What a nanobody needs to fit the cold shock-like protein CspD

The target is the bacterial cold shock-like protein CspD, and the binder is a nanobody. All structures and changes in binding described here come from computation, not from experiment.

Target sequence: MQTGKVKWFNNAKGFGFIIADEGPDEDLFAHYSAIQTDGYKSLKAGQLVKFETTPGPKGVHAVNIVPL

Starting design: QVQLVESGGGVVQTGDSLMLSCTVSGHTRYILALGWFRQTPRKQREFVAAIEVYIDSTIYGNSVKGRFTVSRDNAKNMVYLRMNSLKPEDTAVYFCAVKLPNREADLGVEDFDYWGQGTQVTVSS

The predicted pose of the binder on its target:
Amino acid sequence: MQTGKVKWFNNAKGFGFIIADEGPDEDLFAHYSAIQTDGYKSLKAGQLVKFETTPGPKGVHAVNIVPL
Amino acid sequence: QVQLVESGGGVVQTGDSLMLSCTVSGHTRYILALGWFRQTPRKQREFVAAIEVYIDSTIYGNSVKGRFTVSRDNAKNMVYLRMNSLKPEDTAVYFCAVKLPNREADLGVEDFDYWGQGTQVTVSS
Repeated sequence: MQTGKVKWFNNAKGFGFIIADEGPDEDLFAHYSAIQTDGYKSLKAGQLVKFETTPGPKGVHAVNIVPL
Repeated sequence: QVQLVESGGGVVQTGDSLMLSCTVSGHTRYILALGWFRQTPRKQREFVAAIEVYIDSTIYGNSVKGRFTVSRDNAKNMVYLRMNSLKPEDTAVYFCAVKLPNREADLGVEDFDYWGQGTQVTVSS
């Protein structure tokens, strides 16, 4: 797992983007369904997270996202 | 470093259909939205339609809803605007535009990052 920050997240649409602390400066797509919490699945700009990445046709996706 | 080239414009009659195409090239991997706008001599650029790429949502301006359809071919990096039931009021220069995920914003003219040169559509009576 790696760490990063939420760049922005639109709670009404259920998606946003994460920037990893290390590695290329690229936007990582984050869908609400990938958020690993027991409660309400949302993120906010600046939120620290742990996550994994997976390649996708629309770019790299963040998966197994854990708010810190 | 996204390049946009529109095609398919022309002169048609009221009631006709027309399909515009936009070729999107360059660094196209992280596109948040693909949009169509139009401009007439008397008005500022008007929102026509857009695709929000990551959620596969389409959005239409009120004046074209029900008549126009925006679509995308990911494999060809193409975006299309099918225009049905054309009216003289649809006469305009049509622009293709790209929005990157650099910030969360709406789908207004000021929110799109790259623009094509435009293609003229003229609908005669």

Residues are numbered sequentially along each chain, not by an antibody scheme. Target residues are always called such; all others are the binder's.

The starting design lays its three CDR loops across target strands rich in aromatic side chains. In CDR1, Leu32 rests on target Trp8, Phe15 and Phe17. In CDR2, Tyr54 meets target Phe17, Phe29 and Lys58, while Glu52 and Asp56 form salt bridges with target Lys13 and Lys58, respectively. In CDR3, the Pro101 backbone hydrogen-bonds to target Lys7 and Trp8. Each mutant is built on the running best, initially this design, and compared with it.

1. Is the R29I+Y30F+E104D mutant going to bind the target worse? Prediction: no, about equally. Ile29 lets go of target Gly59, Phe30 lacks the hydroxyl to bond with target Glu26, and the shorter Asp104 loses target Asn10. New contacts from Arg103 to target Trp8, and from Ala105 to target Trp8 and Asn10, may compensate. The starting design stays.

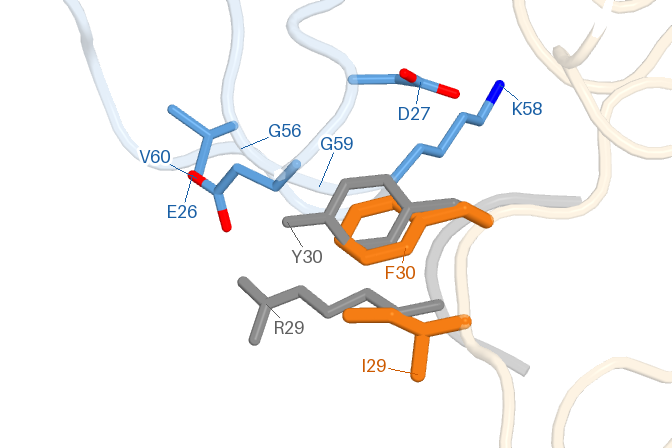
Y30F and R29I near target Glu26 and Gly59, with old side chains gray, new ones orange and target residues blue. The close-ups each come from a single predicted structure, whose polar contacts are dashed; a bond that most other predictions lack is treated as absent in the text.

2. In which direction, if any, does R29Y+D56G+R103M move binding? Prediction: steeply downward. The mutant cannot be placed reliably on the target. Gly56 has no carboxylate to pair with target Lys58, a plausible cost, although the other mutations may share the blame. None is kept.

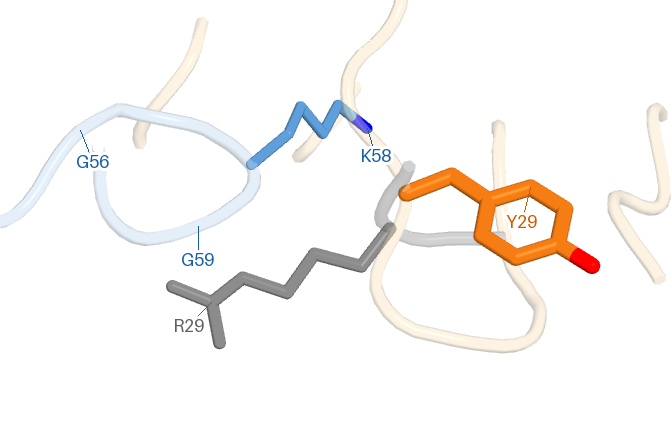
R29Y beside target Gly56, Lys58 and Gly59.

3. Does Y54F+R103S impair binding? Prediction: no, binding is left intact. Phe54 gives up the hydrogen bond to the target Lys58 backbone but keeps the ring contacts, suggesting that the hydroxyl is dispensable. Ser103, like the arginine, only grazes target Trp8. Tyr30 gains contacts while Glu104 loses target Asn10, and the starting design stays.

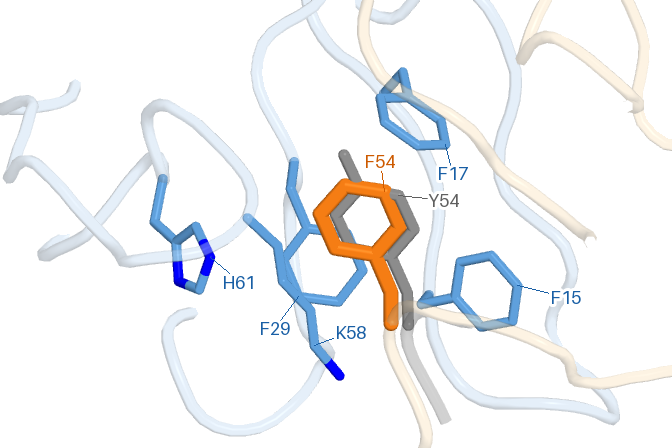
Y54F among target Phe17, Phe29 and Lys58.

4. How would binding shift with Y30N+Y54F? Prediction: it would probably strengthen. Asn30 trades contacts with target Glu26 and Gly59 for a backbone-to-backbone hydrogen bond with target Lys58, and Phe54 now also reaches target Gly59 and His61. The smaller residue at 30 may let this target loop settle closer, though neither mutation is tested alone. This becomes the running best.

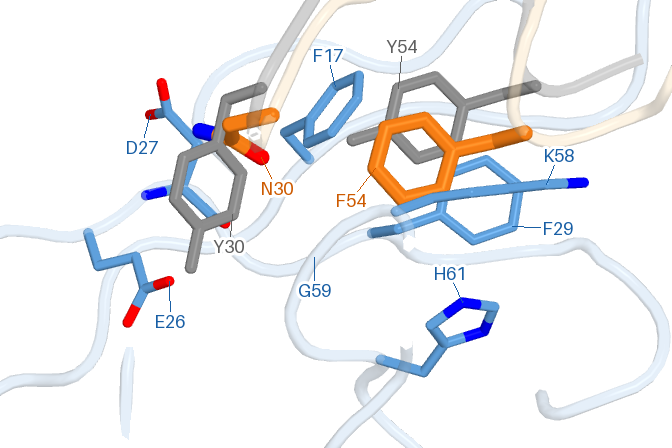
Y54F and Y30N with target Phe17, Lys58, Gly59 and His61.

5. Is the R29L+N102H mutant going to bind worse? Prediction: no, better. Arg29, which by now hydrogen-bonds to the target Gly56 backbone, gives way to a leucine lying against target Lys58 and Gly59. Nonpolar contact may suit the lysine's hydrocarbon stem. His102, like the asparagine, only skims target Lys7 and Trp8, and Phe54 loses target His61. Both mutations carry forward.

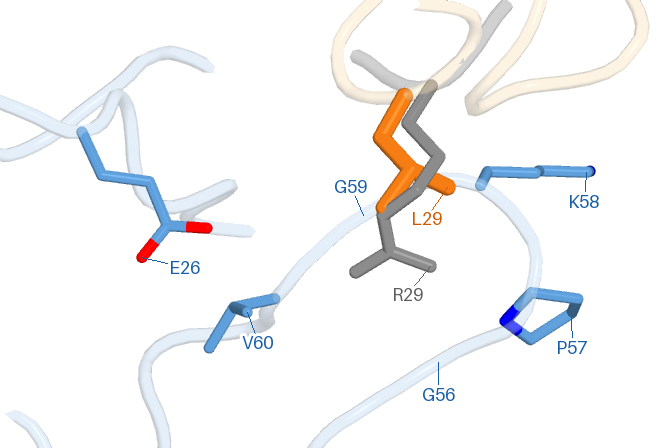
R29L beside target Gly56, Lys58 and Gly59.

6. Which way does L29Y+E104H move binding? Prediction: sharply downward. Tyr29 keeps the leucine's contacts and adds a hydrogen bond to the target Val60 backbone. However, His104 loses the glutamate's hold on target Asn10, and Pro101 its bond to target Lys7. A loosened CDR3 may be responsible, though Asn10 contact is lost harmlessly in mutant 3. Both mutations are dropped.

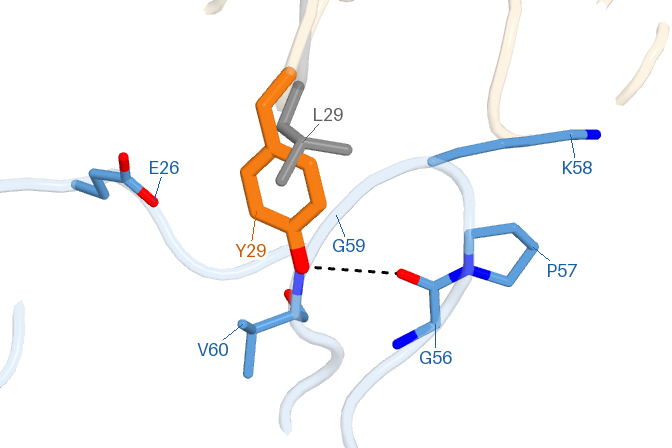
L29Y beside target Lys58, Gly59 and Val60.

7. Does N30Q+I31E+H102Q impair binding? Prediction: yes, severely. No dependable pose emerges. In the running best, Asn30 bonds to the backbones of target Asp27 and Lys58, while Ile31 and His102 hardly meet the target. A longer side chain at 30 or a charge at 31 might unsettle CDR1. The running best stands.

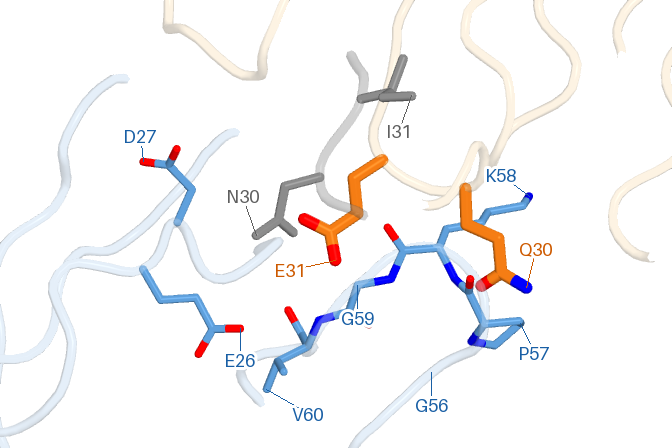
I31E and N30Q, laid onto the earlier design's pose, near target Asp27 and Lys58.

8. How would binding shift with N30R+L32I? Prediction: it would likely weaken greatly. Arg30 still bonds to the backbones of target Asp27 and Lys58, but Leu29 loses its contacts. Ile32, branching nearer its backbone than leucine does, keeps target Trp8 and Phe17 but misses target Phe15. Both changes may spoil the fit of CDR1, and neither is kept.

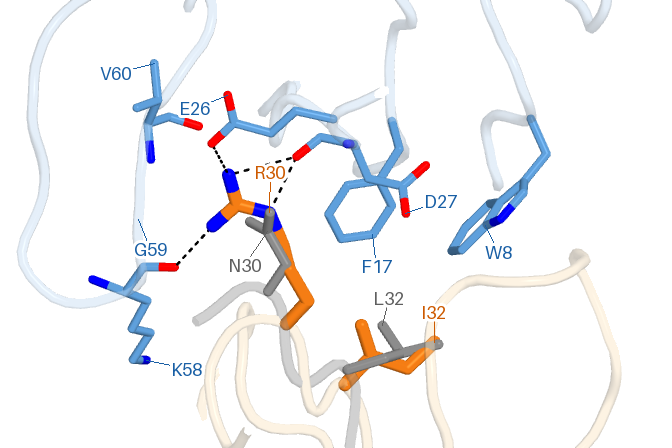
N30R and L32I with target Trp8, Phe17, Asp27 and Lys58.

9. Is the D56E+H102K mutant going to bind worse? Prediction: yes, far worse. Its position on the target is uncertain. Glu56 keeps the charge but lengthens the side chain that pairs with target Lys58, and Lys102 brings positive charge near target Lys7. Either could hurt, and both are discarded.

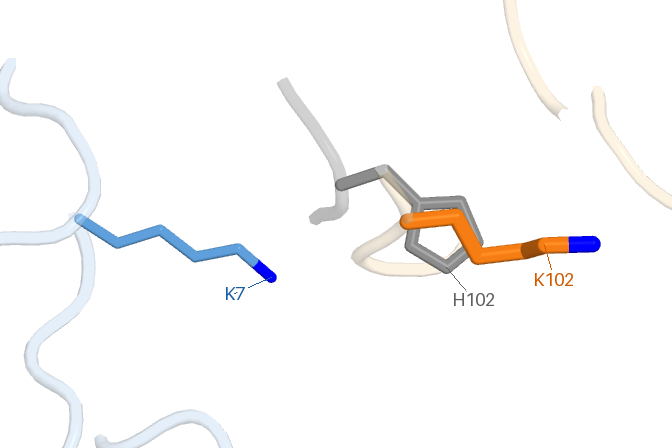
H102K, laid onto the earlier design's pose, near target Lys7.

10. In which direction does T58L+R103S+A105P move binding? Prediction: upward. Where Ala105 has no lasting contact, Pro105 nestles against target Trp8, Asn10, Lys13 and Phe15; its ring offers nonpolar surface and may stiffen the loop. Ser103 gains a backbone hydrogen bond to target Trp8, and framework Arg72 no longer sits near the like-charged target Lys58. Position 58 stays clear of the target. All three join the running best.

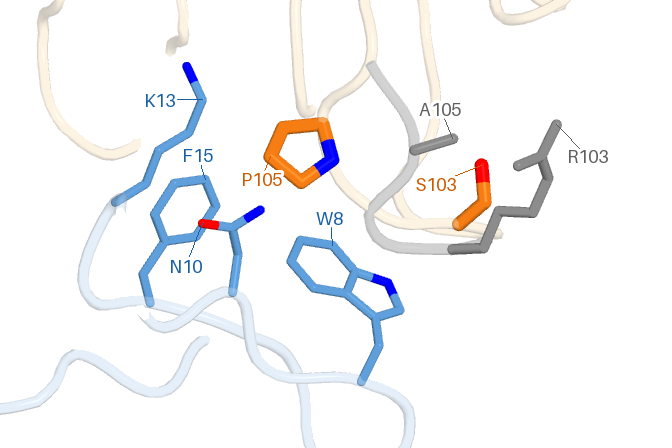
A105P and R103S, with the old binder laid onto the new pose, by target Trp8, Asn10, Lys13 and Phe15.

11. Does F54Y+P105A impair binding? Prediction: yes, heavily. Ala105 loses all the proline's contacts. Tyr54 regains its bond to the target Lys58 backbone, yet Val53 loses its hydrogen bond and Asp56 its salt bridge to that lysine. Since tyrosine and phenylalanine fare alike in mutant 3, removing the proline is the likelier cause, though it is not isolated. Neither reversal is kept.

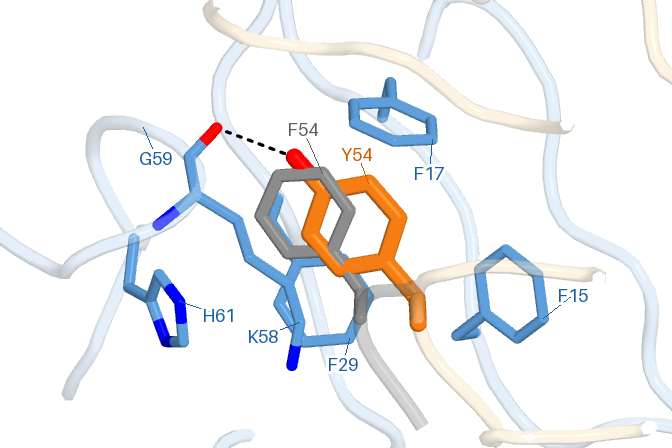
F54Y among target Phe15, Phe17, Phe29 and Lys58.

12. How would binding shift with L29R+F54W+S103T? Prediction: it would probably not shift. Arg29 swaps contact with target Lys58 for a salt bridge with target Glu26. Trp54 keeps the phenylalanine's contacts and adds target His61, so a larger ring appears to fit. Thr103 preserves the backbone bond to target Trp8. The running best is unchanged.

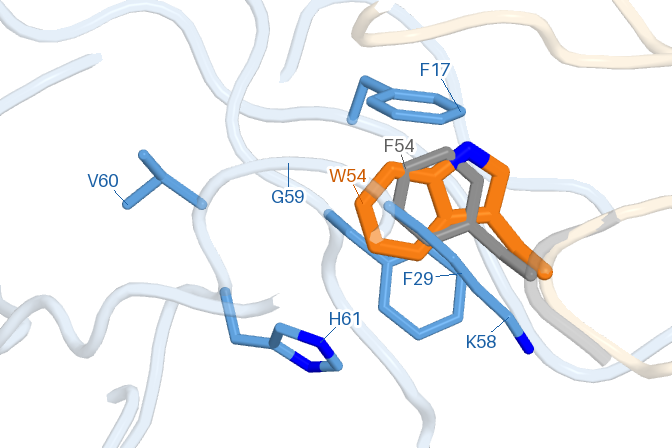
F54W among target Phe17, Phe29 and His61.

13. Is the H102D mutant going to bind worse? Prediction: no, about equally. Unlike the loosely placed histidine, Asp102 forms a salt bridge with target Lys7, but it also sits near the negative target Asp27. Attraction and repulsion may cancel. His102 stays.

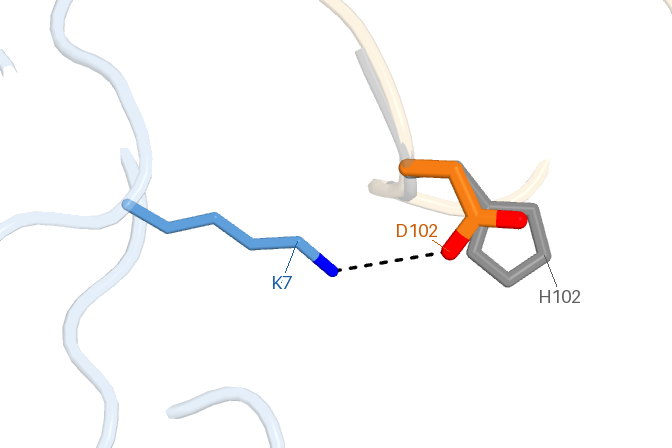
H102D beside target Lys7.

14. Which way does L107Y move binding? Prediction: upward. Neither leucine nor tyrosine at this CDR3 position keeps contact with the target. Phe54 regains target His61, while Arg72 again nears target Lys58. The contacts do not clearly explain the gain, which may come from an effect on loop shape. Tyr107 enters the running best.

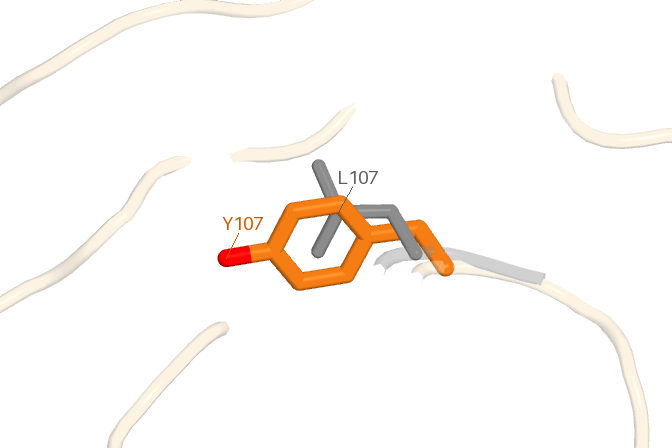
L107Y, with no target residue close enough to draw.

15. Does I31W+V53W impair binding? Prediction: yes, binding is impaired. Trp31 only brushes target Phe17, and Trp53 still engages target Lys58, as the valine does. Despite some new contacts, Leu29 and the Asn30 backbone lose target Lys58, and Leu32 loses target Phe17. The two bulky rings may displace CDR1. Both are dropped.

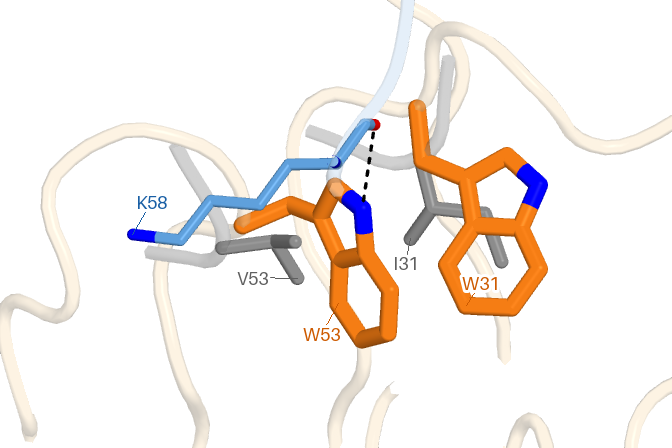
V53W and I31W near target Lys58.

16. How would binding shift with F54E+H102W? Prediction: it would likely weaken drastically. No trustworthy complex is modelled. Glu54 would put a charge where a ring lies against target Phe17 and Phe29, probably a poor exchange, although the bulk of Trp102 may contribute. The running best stands.

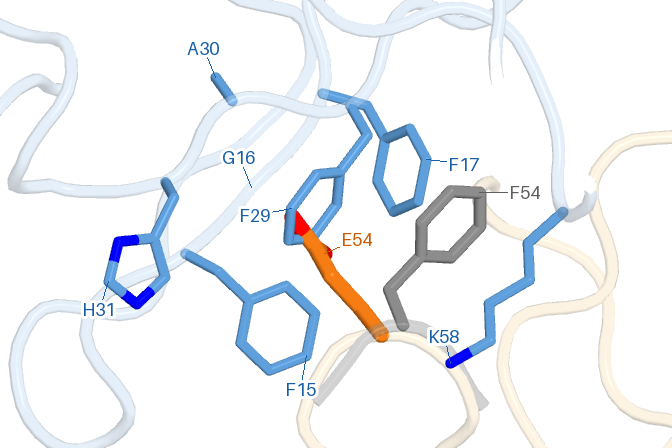
F54E, laid onto the earlier design's pose, near target Phe17 and Phe29.

17. Is the F54V+I59Q mutant going to bind worse? Prediction: yes, far worse. Its placement is doubtful. Valine is nonpolar but probably too short to span from target Phe17 to target His61. Ile59 has only slight contact with target Lys13, so position 54 is the stronger suspect. Neither mutation is kept.

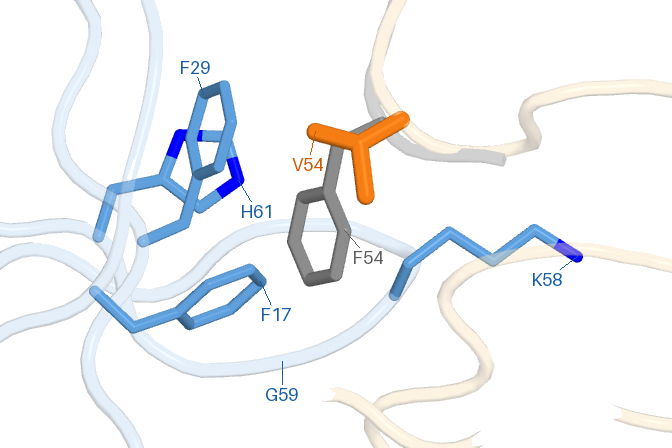
F54V with target Phe17, Phe29 and His61.

18. In which direction does V109P move binding? Prediction: neither way. This CDR3 position makes no sustained target contact with either side chain, and the loop appears to tolerate proline here. Val109 stays.

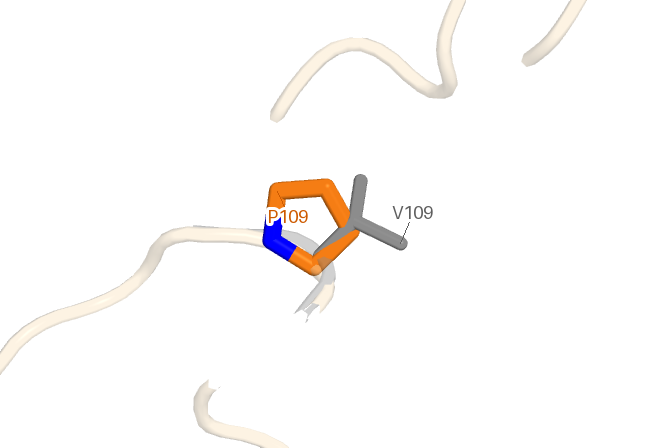
V109P, with no target residue near enough to draw.

The overall best is mutant 14, which carries R29L+Y30N+Y54F+T58L+N102H+R103S+A105P+L107Y. It is predicted to bind far better than the starting design, with a confidently modelled interface.

Final design: QVQLVESGGGVVQTGDSLMLSCTVSGHTLNILALGWFRQTPRKQREFVAAIEVFIDSLIYGNSVKGRFTVSRDNAKNMVYLRMNSLKPEDTAVYFCAVKLPHSEPDYGVEDFDYWGQGTQVTVSS

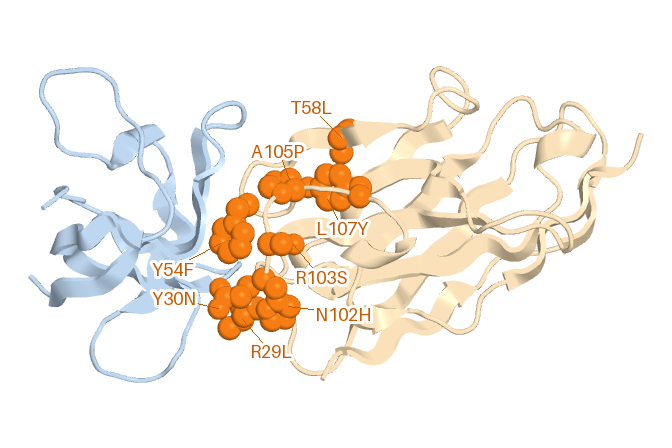
The whole final complex, with the target pale blue, the binder pale orange and side chains that differ from the start as orange spheres.

The predictions favor a binder that covers the target's aromatic face with well-fitting nonpolar side chains: leucine at 32, an aromatic ring at 54, isoleucine at 55 and prolines at 101 and 105. Around that core, they favor holding target Lys58 through Leu29, the backbones of Asn30 and Val53, and the Asp56 salt bridge. Glu52 pairs with target Lys13, Glu104 bonds to target Asn10, and a small serine or threonine at 103 accompanies a backbone bond to target Trp8. Tyr107 is favored without direct contact.

The predictions disfavor small or charged residues at 54, alanine in place of Pro105, replacing Asp56, lengthening Asn30, exchanging Leu32 for isoleucine, and tryptophans at 31 and 53. These warnings all come from combined mutations, so each is an inference. A new salt bridge at the rim, at 29 or 102, brings no predicted gain.